# Reshaping an Antibody Interface on a Bacterial PIN Domain-Containing Protein

The target is a PIN domain-containing protein from Bacteria.

Target sequence: MPLYVLDTDHLSLLQRGNETIGTHLITVSPREIAITVVSLEEQLRGWLAVINKATTSEQRIKAYYRLKEITQGFSELNILDYNQQADKLFEQFRKEKIRIGTQDLRIACIVLAHNGVLLTRNLRDFSQVLGLQTQDWSV

Starting binder, an antibody Fv with VH and VL each numbered sequentially: VH: EVQLLESGGGLVQPGGSLRLSCAASGFIFSLYLMSWVRQAPGKGLEWVSAIFPVFDIIYYADSVKGRFTISRDNSKNTLYLQMNSLRAEDTAVYYCAKVNNSRFYWGQGTLVTVSS VL: DIQMTQSPSSLSASVGDRVTITCRASQSVGNRLNWYQQKPGKAPKLLIYAASNLESGVPSRFSGSGSGTDFTLTISSLQPEDFATYYCQQLNLSSGFTFGQGTKVEIK

Structure prediction before any mutation:
């Protein structure tokens, strides 16, 4: 059974209630769904920015509450590690001058190391990563 | 084995409120989409609501939107349906369902009767 | 909303008969269609998922076919335990998870 790994954009769309991604998710087992630790990092960075921009007492209280909520939600997800195999693949692909962002390449390498299928809207960029299987569940 | 046990049904007057519970066991409750489906006596099945396992993303049928609230408590392995402003047409057996890979797995149901 | 229409609404058949029930969606649902059996006083039981896949423990005399808007449930040789009501259900979340009105299969 394939492991389907949401990239950061797919995760964000699902969090906002995207019905097309939601419909795809009901067709697979929850054990087949994962995210990478890089997507966790990217979401946390975004929430820290929201906290930093809060200018009222109410905004700060709400922002910290949402940070706590998001962290609790992540604890229930299958979060794939950036392991030694992923790092080895990352170093190899960097030498091959692949033109995708560093964080996207780390996501791709995690997915490869775990034999997953990356769920992304950016099929073109990820087609540069040899051996990576991709699908777009936003359509 | 999956077990779902609904409770909280009964007789209520129009305009009243009732809270249904569904106790779940035999699976990791927090991982699965949960749903309510109802069936009026002698009638067909009607989907009511669903709640996703991640970030509690929620959907309602138009017939109950604004009156019913689905929720879950993962620490208690329990699904809830809060039903407000009840109408006679809400009279039905209410089933709790676990959804896995498009497959609905059903409880035994609990009867809600709304009448004067 | 996607409306699901079953045909026939009821039928009478004998043990051993081949039974065919159809379900039509008001717009395409792809293969996102389930079939259920329900006996009086009982919860529905899943028979077929994703239009054509047989649920574990369901006898092979049950089969499903179709895609898009037109779907068929077939019972190749009706057995005494198959007298029940059958429902189709579409699983497109944007339209809810709507059911057909049911087909009652009776002994004759």
């Amino acid at each position: 059974m394939p492991l389907y790994v949401l990239d950061t954009d797919h995760l964000s769309l699902l969090q906002r209630g995207n019905e097309t991604i939601g419909t795809h998710l009901i067709t697979v087992s929850p054990r087949e769904i994962a995210i990478t630790v890089v997507s966790l990092e990217e979401q946390l960075r975004g929430w820290l920015a929201v906290i930093n921009k809060a200018t009222t007492s109410e905004q700060r209280i709400k922002a910290y509450y949402r940070l706590k909520e998001i962290t609790q939600g992540f604890s229930e997800l299958n979060i794939l590690d950036y392991n030694q195999q992923a790092d080895k693949l990352f170093e190899q692909f960097r030498k091959e001058k692949i033109r995708i962002g560093t964080q996207d390449l780390r996501i791709a390498c995690i997915v490869l190391a775990h034999n997953g299928v990356l769920l992304t809207r950016n099929l073109r960029d990820f087609s540069q990563v040899l051996g990576l299987q991709t699908q777009d569940w936003s359509v | 084995e999956v077990q779902l046990l609904e409770s909280g049904g009964g007789l209520v007057q129009p305009g009243g409120s009732l809270r249904l519970s569904c106790a779940a066991s035999g699976f990791i409750f927090s991982l699965y989409l949960m749903s309510w489906v109802r069936q009026a006596p002698g009638k067909g099945l009607e989907w009511v609501s669903a709640i996703f396992p991640v970030f509690d993303i929620i959907y309602y049928a138009d017939s109950v939107k604004g009156r019913f609230t689905i929720s879950r408590d993962n620490s208690k392995n329990t699904l809830y349906l809060q039903m407000n402003s009840l109408r006679a047409e809400d009279t039905a057996v209410y089933y709790c369902a676990k959804v896995n890979n498009s497959r609905f797995y059903w409880g035994q149901g609990t009867l809600v009767t709304v009448s004067s | 909303d996607i409306q699901m229409t079953q045909s026939p609404s009821s039928l009478s058949a004998s043990v051993g008969d081949r039974v065919t029930i159809t379900c039509r969606a008001s717009q395409s649902v792809g293969n996102r269609l389930n079939w259920y059996q329900q006996k009086p006083g009982k919860a529905p039981k899943l028979l077929i998922y994703a239009a054509s896949n047989l649920e574990s423990g369901v006898p092979s005399r049950f089969s499903g076919s179709g895609s898009g808007t037109d779907f068929t449930l077939t019972i190749s040789s009706l057995q005494p335990e198959d007298f029940a009501t059958y429902y189709c259900q579409q699983l497109n979340l944007s339209s809810g998870f709507t059911f057909g009105q049911g087909t009652k299969v009776e002994i004759k």

Structures and outcomes alike were computed with a structure prediction model, not measured, and real binding may differ.

## VH F55Q

With F55Q in place, binding to the target was predicted to be weaker than for the starting design, which stayed the running best. Phe55, in CDR-H2, had lain against the target's Gln15 and Gly73. The model could not place Gln55 with confidence. A likely reason is that glutamine is polar and lacks the broad aromatic face that phenylalanine offered there. As the only mutation, it carries the whole predicted loss.

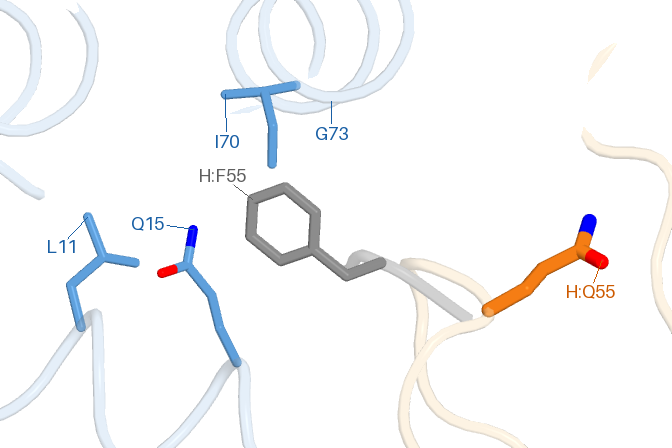
Close-up of VH F55Q with the target's Leu11, Gln15, Ile70 and Gly73; the old side chain is gray, the new one orange and the target blue. Each close-up shows one of several predicted models, with close polar atoms joined by dashes; the text counts only contacts that most of the models share.

## VH L31R + VL L91P

The L31R + L91P variant was predicted to be less able to bind the target, and the running best was kept. Leu31, in CDR-H1, had touched the target's Pro30, while Leu91, in CDR-L3, had covered the target's Ile26. Neither replacement was confidently placed. Both original contacts were nonpolar, so the charge of Arg31 may have suited its spot poorly, but the two mutations were not separated.

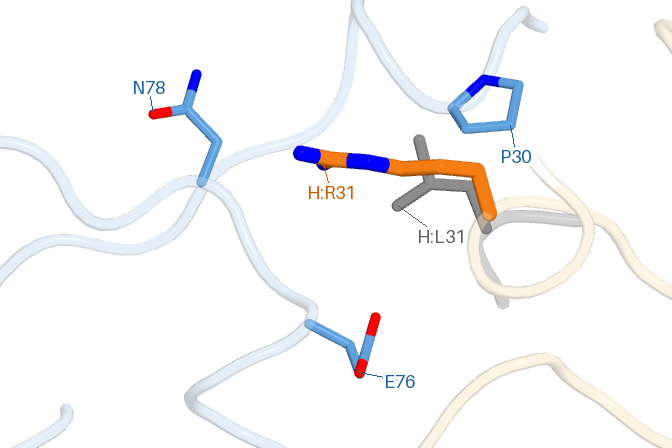
Close-up of VH L31R with the target's Pro30, Glu76 and Asn78.

## VH S30K + VL L91I

S30K + L91I was predicted to be neutral, binding about as well as the running best, which was not replaced. Ser30, in CDR-H1, sat at the margin of the target's Glu76, and Lys30 stayed just as marginal, with no firm contact despite its opposite charge. In CDR-L3, Ile91 kept Leu91's contact with the target's Ile26. This probably reflects how alike leucine and isoleucine are in size and greasiness.

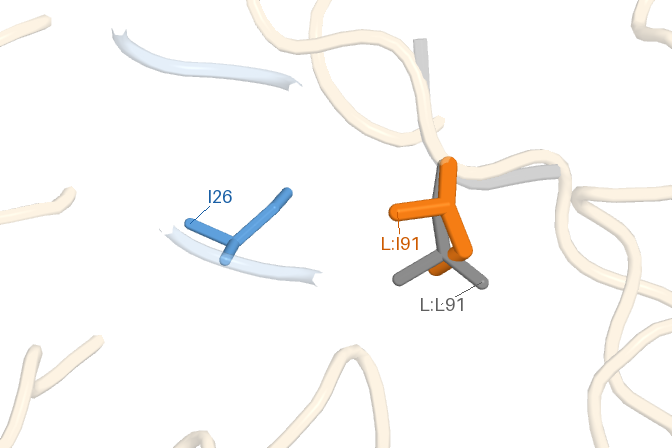
Close-up of VL L91I with the target's Ile26.

## VH Y59M + VL F97W

Given Y59M + F97W, the binder was expected to bind the target worse, so the running best was unchanged. The side chain of Tyr59, in CDR-H2, had hydrogen-bonded to the backbone of the target's Gly17 and rested on the target's Glu19. Phe97, in CDR-L3, had touched the target's Ile26. Neither new residue had a reliable position. Methionine has no hydroxyl with which to replace tyrosine's hydrogen bond, which may have contributed; the share due to Trp97 is unknown.

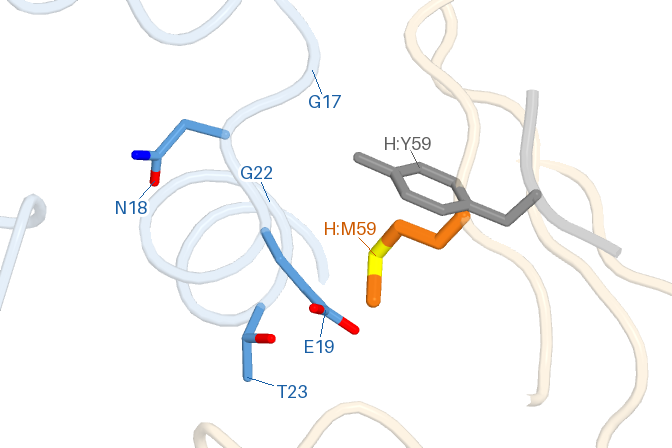
Close-up of VH Y59M with the target's Gly17, Asn18, Glu19, Gly22 and Thr23.

## VH Y59P + VL L91D

Recognition of the target was predicted to deteriorate with Y59P + L91D, and the running best stood. Proline, like methionine before it, cannot supply Tyr59's side-chain hydrogen bond to Gly17 of the target. Asp91 would also set a negative charge where Leu91 had met the target's nonpolar Ile26. Either change could plausibly hurt, and the pair does not show which mattered more. Neither residue was placed with confidence.

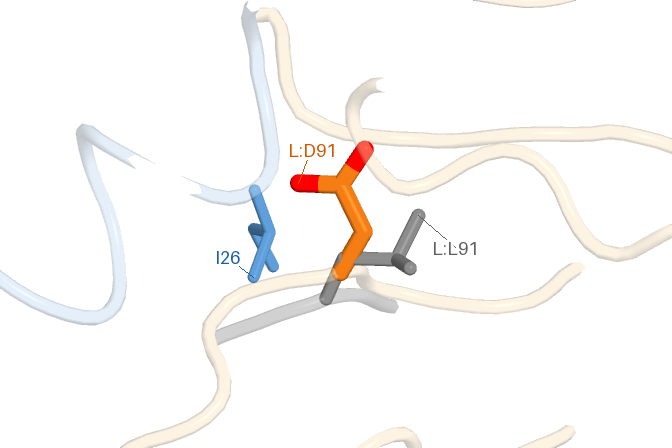
Close-up of VL L91D with the target's Ile26.

## VH L33M + VL L93N

L33M + L93N was likely a poorer binder than the running best, which was retained. Leu33, in CDR-H1, had only a marginal approach to the target's Ile26. Leu93, in CDR-L3, did more: its side chain lay on the target's Gly22, and its backbone hydrogen-bonded to the target's Thr23. Asparagine is shorter and more polar than leucine, which may have weakened the contact with Gly22. The model settled on no dependable position for either new residue, and the two effects remain entangled.

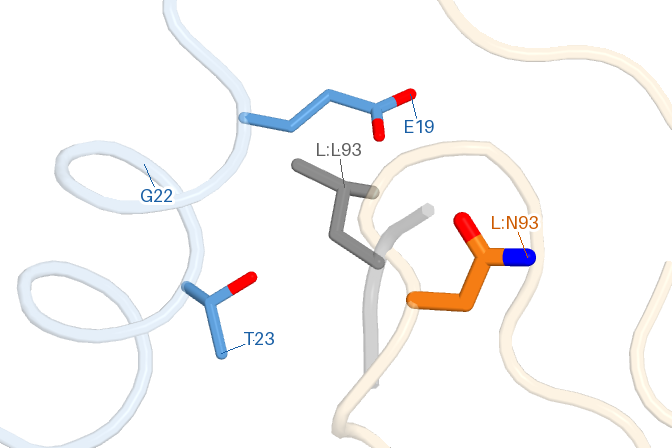
Close-up of VL L93N with the target's Glu19, Gly22 and Thr23.

## VH V54L + VL N92D

The effect of V54L + N92D on binding was predicted to be an improvement, and this variant became the running best. Val54, in CDR-H2, had touched the target's Leu77; the longer Leu54 reached both Leu77 and Leu14 of the target. That added nonpolar contact is a plausible source of the gain. Residue 92, in CDR-L3, remained at the edge of the target's Thr23 before and after, so its contacts offer no explanation, though its contribution was not tested alone.

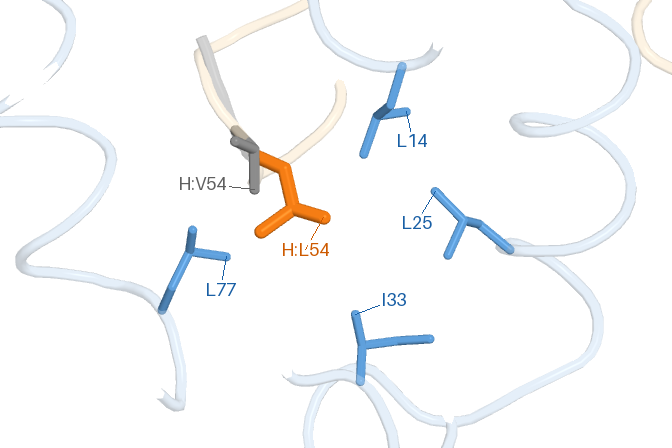
Close-up of VH V54L with the target's Leu14, Leu25, Ile33 and Leu77.

## VH I57L + VL L93F

With I57L + L93F in place, binding was predicted to be weaker than for the running best, which was carried on unchanged. Ile57, in CDR-H2, had touched the target's Leu14 and Gln15. Leu93 had covered the target's Gly22 and Thr23 while keeping its backbone hydrogen bond to Thr23. Both replacements are nonpolar, so polarity cannot explain the loss; the greater bulk of Phe93 may be part of it. Neither residue was confidently positioned.

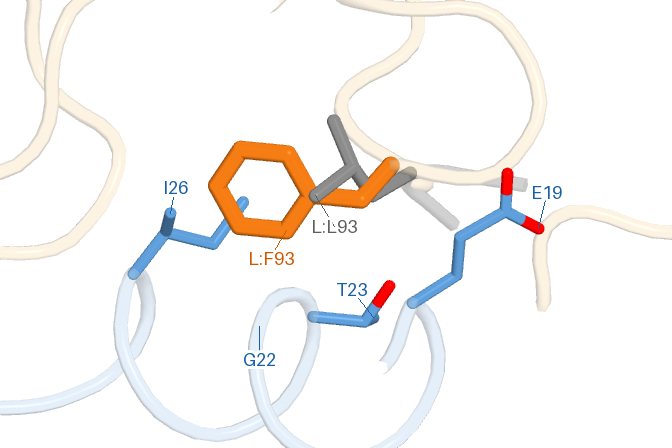
Close-up of VL L93F with the target's Glu19, Gly22, Thr23 and Ile26.

## VH F52V + VL S94D

The F52V + S94D variant was predicted to be far less able to bind the target, and it was not carried forward. Phe52, in CDR-H2, had spread over the target's Gly22, Leu25 and Ile26, more than the smaller valine could be expected to cover. Ser94, in CDR-L3, had lain against the target's Glu19, where aspartate would bring a second negative charge. Lost surface and like-charge repulsion are both possible causes, and the pair cannot rank them.

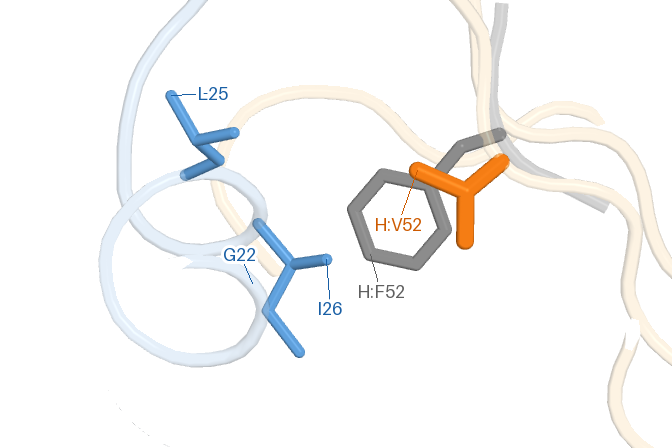
Close-up of VH F52V with the target's Gly22, Leu25 and Ile26.

## VH F55G + VL R32K

F55G + R32K was predicted to cause a large reduction in binding, leaving the running best as it was. Phe55 now touched the target's Leu11, Gln15, Gly73, Phe74 and Leu77, and glycine has no side chain to fill that space. Arg32, in CDR-L1, had rested on the target's Thr23; lysine keeps the positive charge. The loss of Phe55 is the likelier culprit, given the earlier predicted loss with F55Q alone, but R32K was not tested separately.

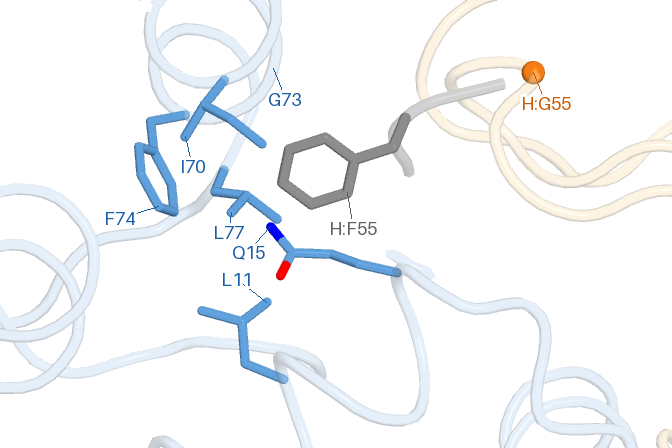
Close-up of VH F55G with the target's Leu11, Gln15, Ile70, Gly73, Phe74 and Leu77.

## VH F29D

Should F29D be made, recognition of the target was predicted to improve greatly; the variant became the running best. Phe29, in CDR-H1, had no steady contact with the target, whereas Asp29 touched the target's Pro30. Nearby, Ser30 gained a hydrogen bond to Glu76, Leu31 a contact with Ile33, and Leu33 one with Ile26, all on the target. There were losses too: Leu54 left Leu14, Phe55 left Leu11, and Tyr59 lost its hydrogen bond to Gly17's backbone. The gain belongs to this single mutation, perhaps through the rearranged CDR-H1, though contacts alone do not account for its size.

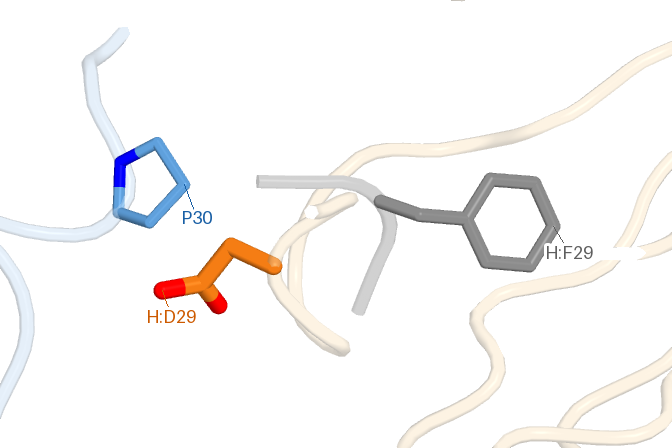
Close-up of VH F29D with the target's Pro30.

## VH S102A + VL L93K

Given S102A + L93K, the binder was expected to bind the target much worse, so the running best remained. Ser102, in CDR-H3, had paired backbone to backbone with the target's Ile26. Alanine still has a backbone able to form such a bond, so the contacts do not clearly explain any harm from that change. Lys93 replaced a nonpolar side chain against the target's Gly22 and Thr23 with a charged one, a more plausible cause. Neither residue was reliably placed.

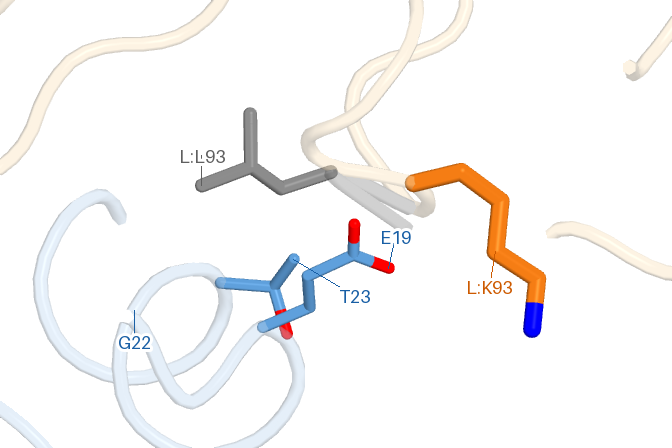
Close-up of VL L93K with the target's Glu19, Gly22 and Thr23.

## VH S102L + VL L93Q

S102L + L93Q was likely a far poorer binder than the running best, which was kept. Here the new contacts were visible. Leu102 kept the backbone pairing with the target's Ile26 and added side-chain contact with Ile26 and Thr27. Gln93 still touched Thr23 but lost Gly22 and the backbone hydrogen bond to Thr23. Elsewhere, Ile57 gained Gly17, but Tyr59 lost Glu19, Asn101 lost a hydrogen bond to Ser29's backbone, and VL Leu91 lost Ile26. The bulkier Leu102 may have disturbed its surroundings, so its extra contact did not pay off overall.

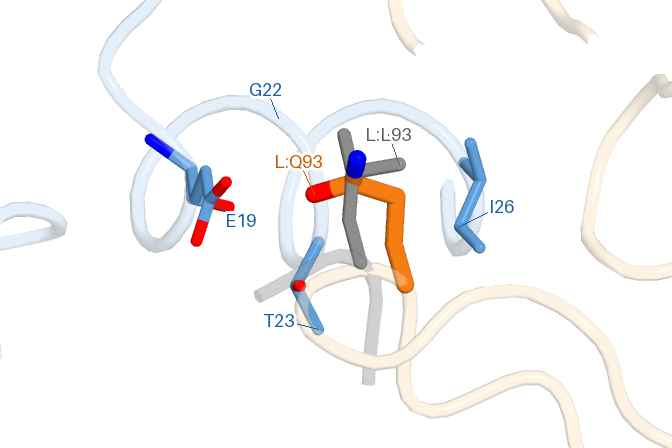
Close-up of VL L93Q with the target's Glu19, Gly22, Thr23 and Ile26.

## VH Y32D + VH I58K

The effect of Y32D + I58K, judged against the running best, was predicted to be an improvement, and the variant was carried forward. Tyr32, in CDR-H1, had lain on the target's Pro30; Asp32 was left only at its edge. Residue 58, in CDR-H2, had no steady target contact before or after. The gains lay elsewhere: Tyr59 regained its hydrogen bond to Gly17's backbone, Asn100 touched Pro30, and Asn101 paired backbone to backbone with Val28, while losing its side-chain contact there. How the mutations produced these shifts is unclear, and neither can be credited alone.

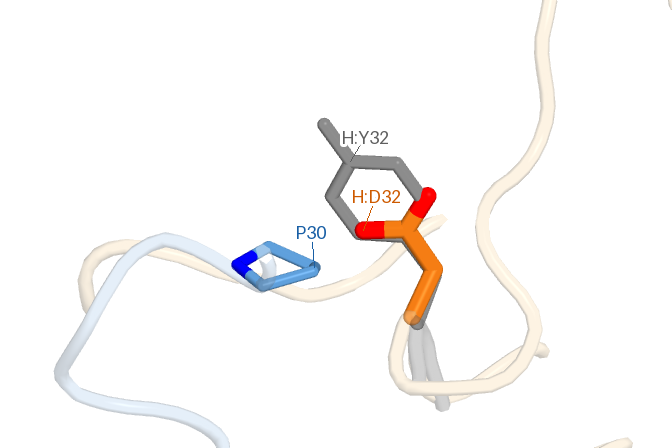
Close-up of VH Y32D with the target's Pro30.

## The best design

This last variant was the overall best, predicted to bind far better than the start. It carries F29D, Y32D, V54L and I58K in the VH and N92D in the VL.

Final sequence: VH: EVQLLESGGGLVQPGGSLRLSCAASGFIDSLDLMSWVRQAPGKGLEWVSAIFPLFDIKYYADSVKGRFTISRDNSKNTLYLQMNSLRAEDTAVYYCAKVNNSRFYWGQGTLVTVSS VL: DIQMTQSPSSLSASVGDRVTITCRASQSVGNRLNWYQQKPGKAPKLLIYAASNLESGVPSRFSGSGSGTDFTLTISSLQPEDFATYYCQQLDLSSGFTFGQGTKVEIK

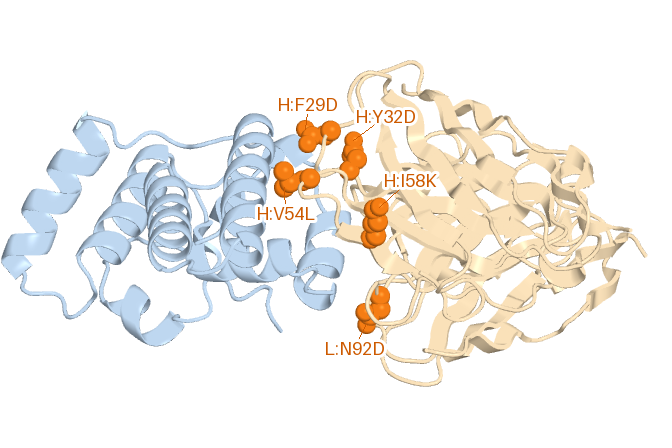
The whole final complex, with the target pale blue, the binder pale orange and the side chains that differ from the start as orange spheres.

## What this target wants from a binder

The predictions favor a largely nonpolar CDR-H2. Phe55 is the best-supported position: glutamine alone was unfavorable, and glycine lost badly in a pair. Phe52 probably needs similar breadth, and Leu54 looks useful against Leu77, though both inferences come from paired mutations. Tyr59 should probably keep its hydroxyl for Gly17's backbone, since methionine and proline both appeared in losing pairs.

In CDR-L3, leucine is the safest choice at position 93: asparagine, phenylalanine, lysine and glutamine all accompanied predicted losses, always with a partner mutation. Position 91 seems to accept leucine or isoleucine against Ile26, while proline and aspartate are doubtful. Near Glu19, added negative charge at position 94 is best avoided.

In CDR-H1, Asp29 has clear support as a single mutation; Asp32 is promising but was tested only alongside I58K. In CDR-H3, the predictions favor keeping Ser102, whose backbone pairs with Ile26, since both alanine and leucine occurred in strongly losing pairs. More contact at one residue is no guarantee of better predicted binding if its neighbors lose theirs.